A nanobody against ferredoxin, swap by swap

The starting design was a nanobody (VHH) modelled against a largely nonpolar patch of ferredoxin.

Target sequence: MAGENLTGQQAISEQAQQSAKKYQILHDRPNCIGCAACAAVAPDFWTMHEDGKSDIVGCKKRDDEWEELDIEEKDFQVNKEAADSCPVNVIHIVNKETGEKII

Starting design: QWQLVESGGGLVQAGGSLRLSCTASGFTFSDLNSGWYRQTAGNEREWVAFINIDGDTHYADSVEGRFTISRDNAKNTVYLQMNSLKPEDTAVYYCAAISVGKGLLPPGLYWGQGTPVTVSS

Co-folded model of the target and the binder:
């Protein structure tokens, strides 16, 4: 059936894309002090908001104002550098497959 | 060309004080966030203190209450006053300026050469 074949192929593609996004960035934005180091180190992923705090580009914002973004392995290192640059350690990265809190 | 020059490091006994200076040329500190970091042999650089464009200050837990960061815009200089020094404060201290590239320096962290501080017991 063409519809089932297209649905199956779409489901496989979505599952593959979810698999490729092995890591999640978490940003405890309420506790951000606005140093801008993350945006300086990783300008493609971090930008400064008008309120003086940083945002993850393309994130999902939670009700508690934390920000989330799922990323592929190729984007891990630059975001690890952004997290390492944070003086108050409010940027975290989790391995979604294992649950390991990397930073 | 830009430059950051730290000075004021040296040898001091535990309980003593030092004042570090970081003077910029080629750009203006009042336009950038800035701070102090330190590094011991075999370890990564550790954040110490931060001052933003608006003058708000923040400190690492290990130095809060003992160290004070300040900025003198007329002299284009950031200071770190270090009081009640401990042997564990022994490190090379680095001044940093932080640019997001908004019509100024390209995005990045900009570092001085470092000034060594040794605190003897």
């Amino acid at each position: 059936m063409a519809g089932e074949n297209l649905t199956g192929q779409q489901a496989i593609s979505e599952q593959a894309q979810q698999s490729a996004k092995k890591y999640q960035i978490l940003h405890d934005r309420p506790n951000c002090i606005g140093c801008a180091a993350c945006a300086a180190v990783a300008p493609d992923f971090w930008t400064m908001h008008e309120d003086g705090k940083s945002d993850i580009v393309g994130c999902k914002k939670r009700d508690d104002e934390w920000e989330e973004l799922d990323i592929e392995e190729k984007d891990f290192q630059v975001n690890k550098e952004a997290a390492d640059s944070c003086p108050v350690n409010v940027i975290h990265i989790v391995n979604k497959e294992t649950g390991e809190k990397i930073i | 060309q830009w430059q950051l020059v730290e000075s004021g490091g040296g040898l001091v006994q535990a309980g003593g004080s030092l004042r570090l200076s970081c003077t910029a040329s080629g750009f203006t500190f009042s336009d950038l966030n800035s701070g102090w970091y330190r590094q011991t042999a075999g370890n990564e650089r550790e954040w110490v203190a931060f001052i933003n464009i608006d003058g708000d200050t923040h400190y690492a837990d290990s130095v809060e209450g003992r160290f004070t960061i300040s900025r003198d815009n007329a002299k284009n200089t950031v200071y770190l006053q270090m009081n009640s020094l401990k042997p564990e404060d022994t490190a090379v201290y680095y001044c940093a300026a932080i640019s997001v590239g908004k019509g100024l320096l390209p995005p990045g962290l900009y570092w001085g050469q470092g000034t060594p501080v040794t605190v003897s017991s």

Numbering runs sequentially along each chain and follows no antibody scheme. The structures and all effects on binding were computed, so they are plausible estimates and not measurements.

In CDR1, binder N33 hydrogen-bonded to the backbone of target G34 and C35 and rested against C35. In CDR2, F50 covered the target's I33, G34 and C35 loop, and H58 met target I33. Framework W47 lay against target P87 and V88. CDR3 followed a short target helix and the residue before it: I98 sat on A36 and A37, V100 on A39, P107 on A40 and L109 on V41. Binder G108 made a backbone-to-backbone hydrogen bond with target A40.

The first mutant, I98L in CDR3, was expected to reduce affinity. Isoleucine had fitted against target A36 and A37, and with leucine the binder could not be placed reliably. The two side chains are the same size, so the position of the branch probably mattered.

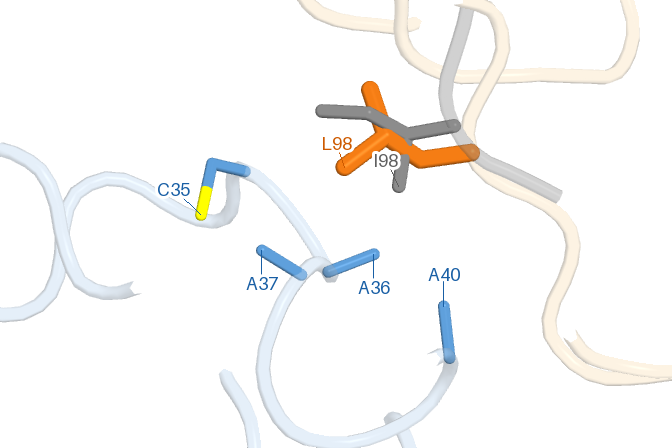
I98L beside target C35, A36, A37 and A40, with the old side chain gray, the new one orange and target residues blue. Dashes in these pictures mark polar contacts in a single prediction; only those that persist from model to model count as bonds in the text.

N33V with P107W gave a large predicted loss, and the binding position became uncertain. Valine lacks the amide that binder N33 offered to the target backbone, and tryptophan is far bulkier than the proline on target A40. This mutant could not separate the two effects.

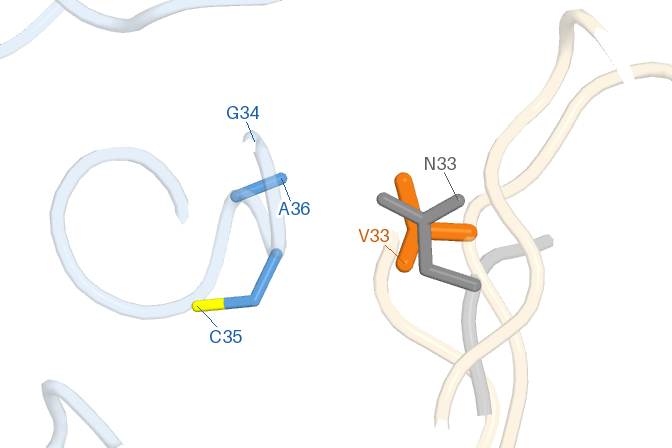
N33V beside target G34, C35 and A36.

D56E, in CDR2, left predicted affinity about the same. Neither acidic side chain kept a lasting contact with the target, so the extra length apparently had nothing to act on. The starting design remained the incumbent.

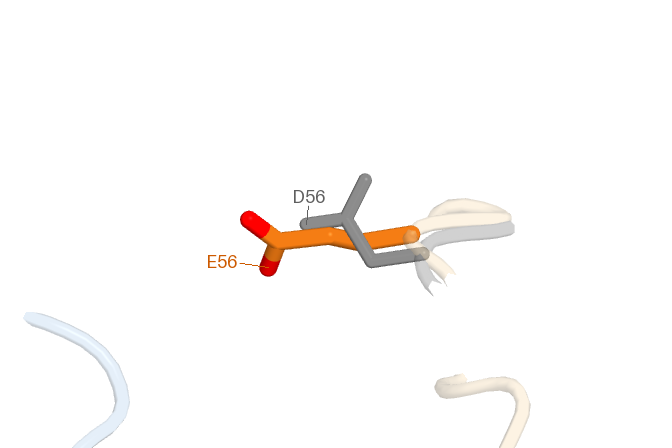
D56E, with no target residue near enough to draw.

G108V was expected to reduce affinity sharply. The glycine had hydrogen-bonded to the backbone of target A40, and the mutant had no dependable placement. Glycine allows close approach and unusual backbone angles, and a branched valine may have denied the loop either.

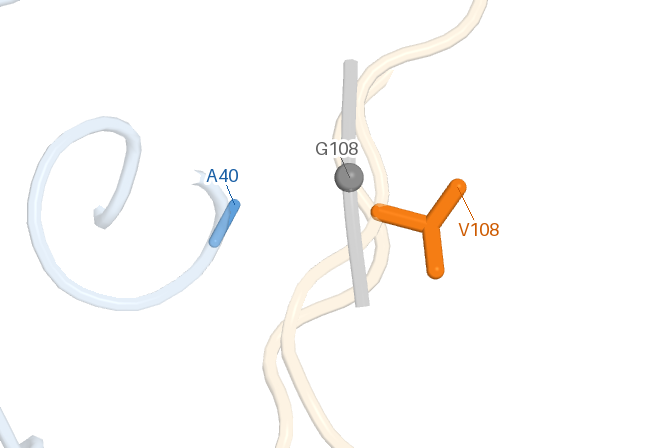
G108V, laid onto the earlier design's pose, beside target A40.

Pairing I98V with L109A brought a large predicted loss. Both swaps trimmed nonpolar side chains, one from target A36 and A37 and the other from target V41. No clear complex emerged, perhaps because too little surface remained to hold the helix.

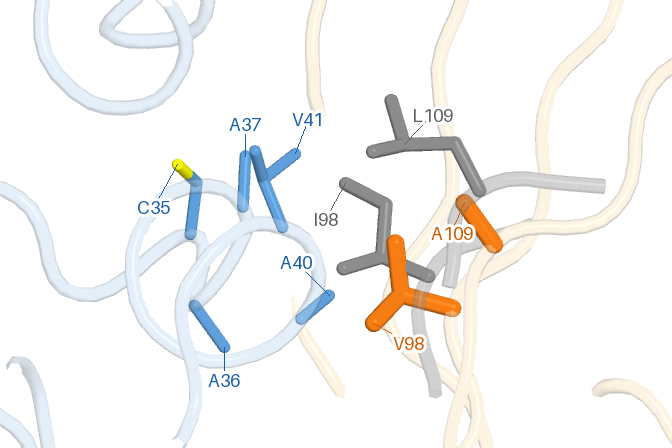
I98V and L109A, laid onto the earlier design's pose, beside target C35, A36, A37, A40 and V41.

For G108A with L109A, the predicted loss was again large, with no trustworthy placement. A methyl group appeared where the binder backbone met target A40, while most of the side chain on target V41 disappeared. Either could have been responsible.

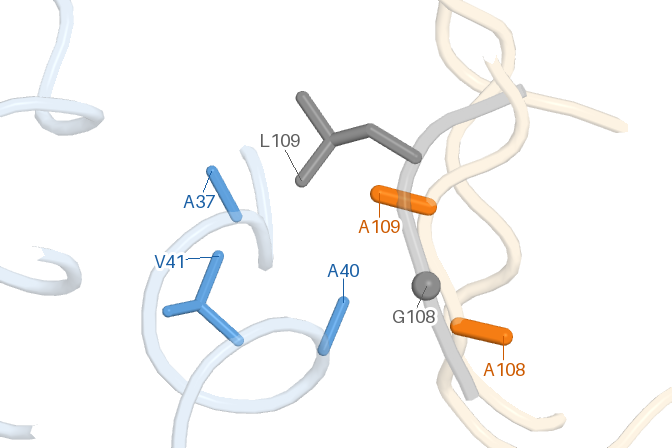
G108A and L109A beside target A37, A40 and V41.

P107W alone was expected to reduce affinity greatly, so it did not need N33V to do harm. The compact proline had rested on target A40, and with tryptophan the binder found no settled position. Added bulk, or loss of the ring that restrains the loop, could explain this.

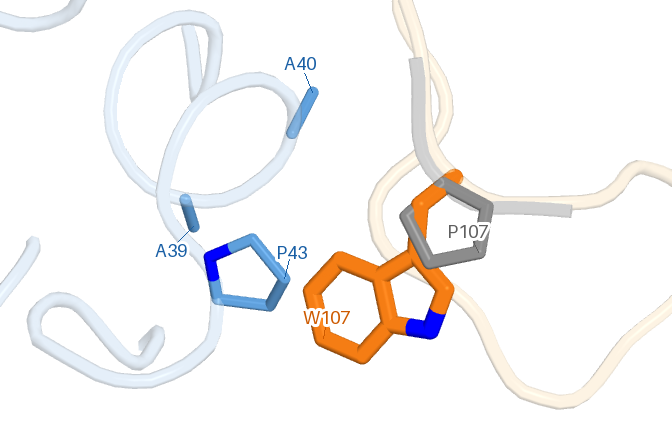
P107W beside target A39, A40 and P43.

H58Y with S99D produced a predicted loss. Tyrosine kept the histidine's contact with target I33, aspartate grazed target A40 as serine had, and binder P107 gained contact with target P43. These contacts did not explain the result, though a charge beside a nonpolar helix may have been costly.

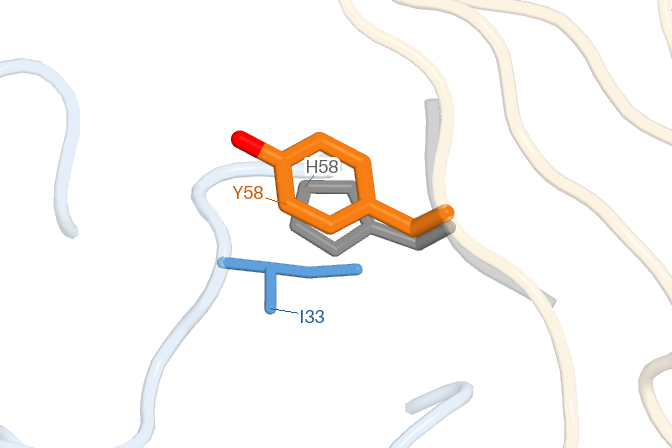
H58Y beside target I33.

S99M with L109V made no appreciable difference to predicted affinity. Methionine, like serine, only brushed target A40. Valine traded the leucine's firm contact with target V41 for glancing ones with A37, A40 and V41, while binder V100 picked up target A36. These shifts may have balanced, and the starting design stayed the incumbent.

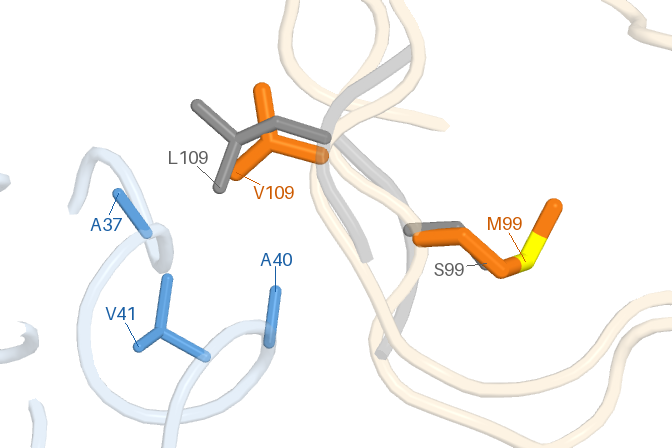
S99M and L109V beside target A37, A40 and V41.

F29V with N52L was expected to enhance affinity, and this mutant became the incumbent. Binder position 29 had no persistent target contact before or after. N52 had none either, but L52 lightly touched target I33, G34 and C35. Binder F50 meanwhile left target I33 and G34 and gained P87. A nonpolar leucine plausibly suited this loop, although neither swap was tested alone.

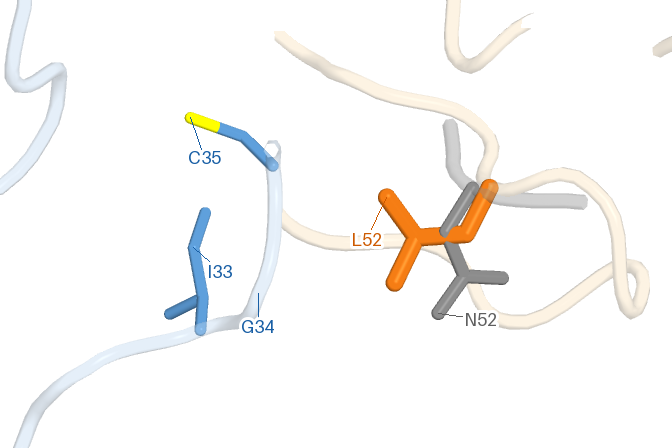
N52L beside target I33, G34 and C35.

I98L, repeated on the new incumbent, gave a large predicted loss. Here the isoleucine had touched target C35 as well as A36 and A37, and leucine again left the complex unresolved. This supported the inference that the site is sensitive to shape.

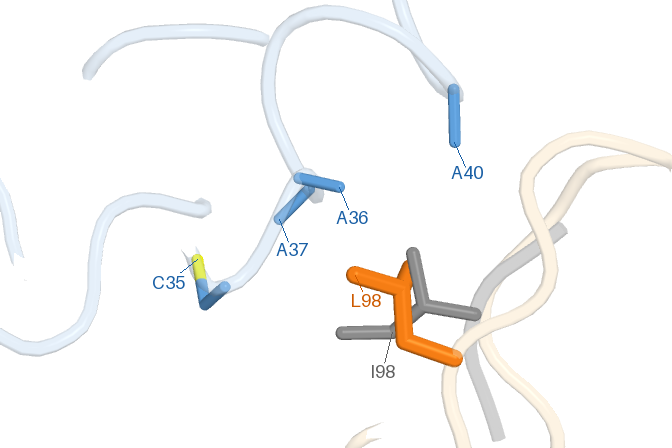
I98L beside target C35, A36, A37 and A40.

P107W was also repeated, and was expected to reduce affinity steeply. Proline had still sat on target A40, and tryptophan again left the placement in doubt. Carrying F29V and N52L had not made it tolerable.

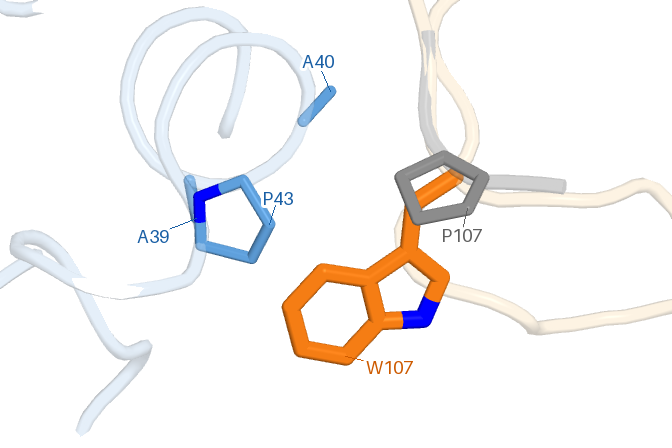
P107W beside target A39, A40 and P43.

With P107M came another large predicted loss. Methionine is slimmer and more flexible than tryptophan, yet putting it in place of the proline on target A40 also yielded no convincing complex. The problem evidently extended beyond aromatic bulk.

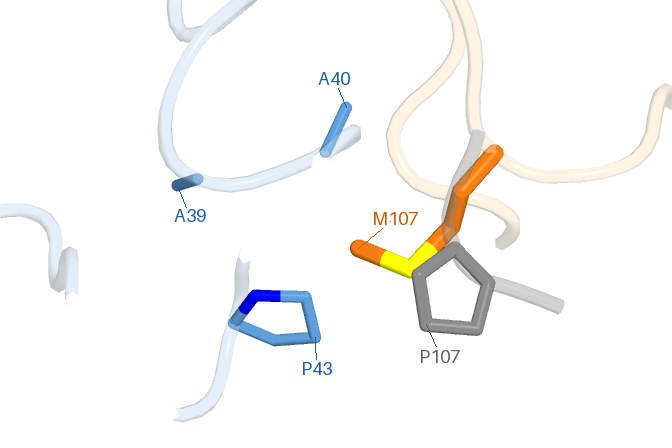
P107M beside target A39, A40 and P43.

P107T was expected to reduce affinity, though less severely. Threonine kept the contact with target A40 and added P43. Elsewhere, binder Y37 hydrogen-bonded to the backbone of target S85 and binder L109 regained target V41, but binder E44 came near the like-charged target D84. A small side chain seemed easier to accommodate, while repulsion or the missing proline ring may have outweighed the new contacts. The incumbent kept P107.

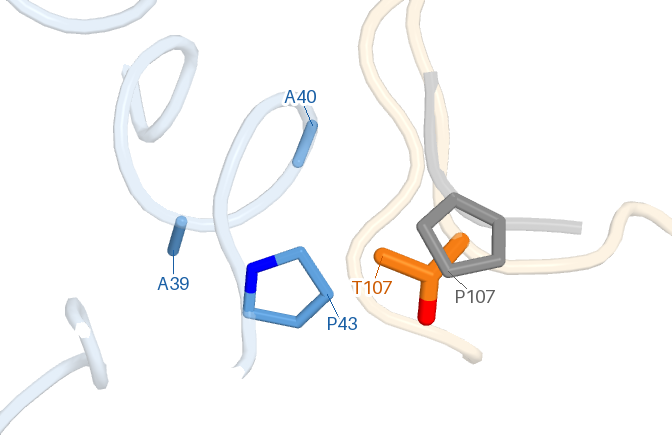
P107T beside target A39, A40 and P43.

V100I with L109I gave a predicted gain, and both swaps were carried forward. I100 lay on target A39 and A40, as the incumbent's valine had. I109 rested on target V41, whereas the incumbent's leucine had sat on A37, and binder I98 lost target C35. The isoleucines may have fitted the helix more closely, but the credit could not be divided.

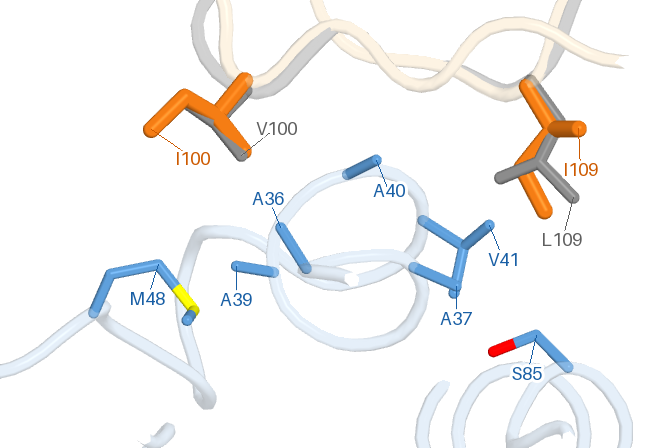
V100I and L109I beside target A36, A37, A39, A40, V41, M48 and S85.

Combining N33H with P107G was expected to reduce affinity heavily, and the binder could not be located with any certainty. A larger ring replaced the amide facing target G34 and C35, and flexible glycine replaced the proline on target A40. Disturbed hydrogen bonding and a looser CDR3 were both possible causes.

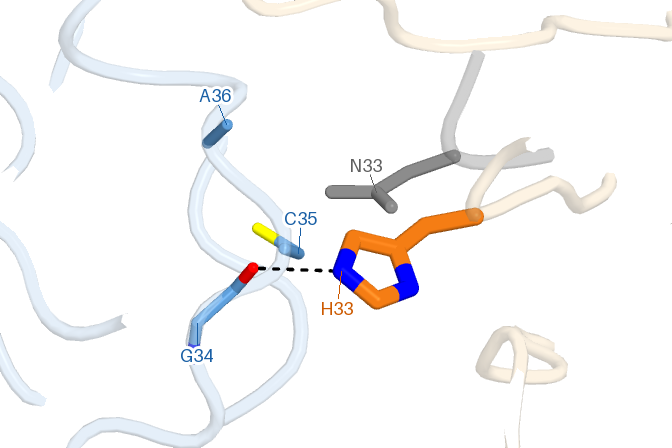
N33H beside target G34, C35 and A36.

F50M was expected to enhance affinity and was kept. Phenylalanine had touched target C35 and P87, while methionine held only C35. Binder I98 recovered target C35, and binder W47 lost a contact it had acquired with target I33. A flexible chain may have let the binder settle better around the cysteine, although the contacts alone did not establish this.

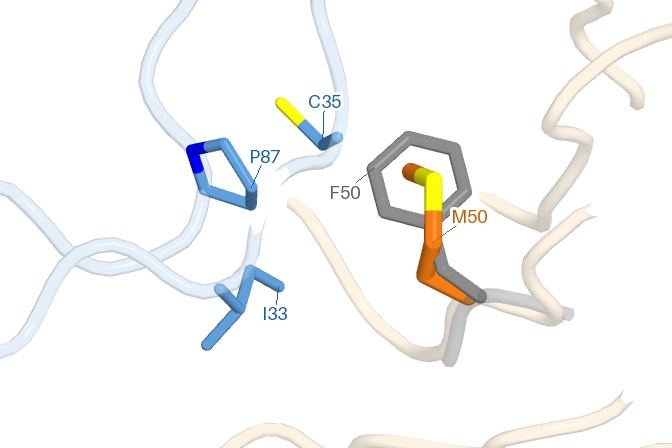
F50M beside target I33, C35 and P87.

That mutant was the best overall. It carried F29V, F50M, N52L, V100I and L109I, with a confidently modelled interface and a large predicted gain over the start.

Final design: QWQLVESGGGLVQAGGSLRLSCTASGFTVSDLNSGWYRQTAGNEREWVAMILIDGDTHYADSVEGRFTISRDNAKNTVYLQMNSLKPEDTAVYYCAAISIGKGLLPPGIYWGQGTPVTVSS

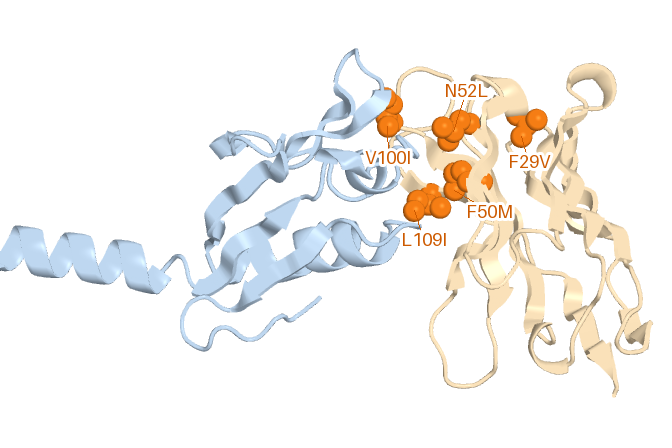
The whole final complex, with the target pale blue, the binder pale orange and the side chains that differ from the start as orange spheres.

For this target, the predictions favor closely fitted nonpolar side chains around hydrogen bonds to exposed target backbone. At the target loop, that means binder N33 bonding to G34 and C35, a flexible M50 on C35 and H58 on I33, with binder W47 covering target P87 and V88. Binder L52 and V29 were favored as a pair.

Along the target helix, the predictions favor isoleucines in CDR3: I98 on target C35, A36 and A37, I100 on target A39 and M48 in the final model, and I109 on target V41. Target A40 is best served by a compact, rigid P107 and the bare backbone of G108.

The predictions argue against leucine at binder position 98, replacing P107, especially with a large side chain, and valine at 108. Replacing N33, shortening 98 or 109 to valine and alanine respectively, G108A, and H58Y with S99D also look unfavorable, though these were seen only in combinations.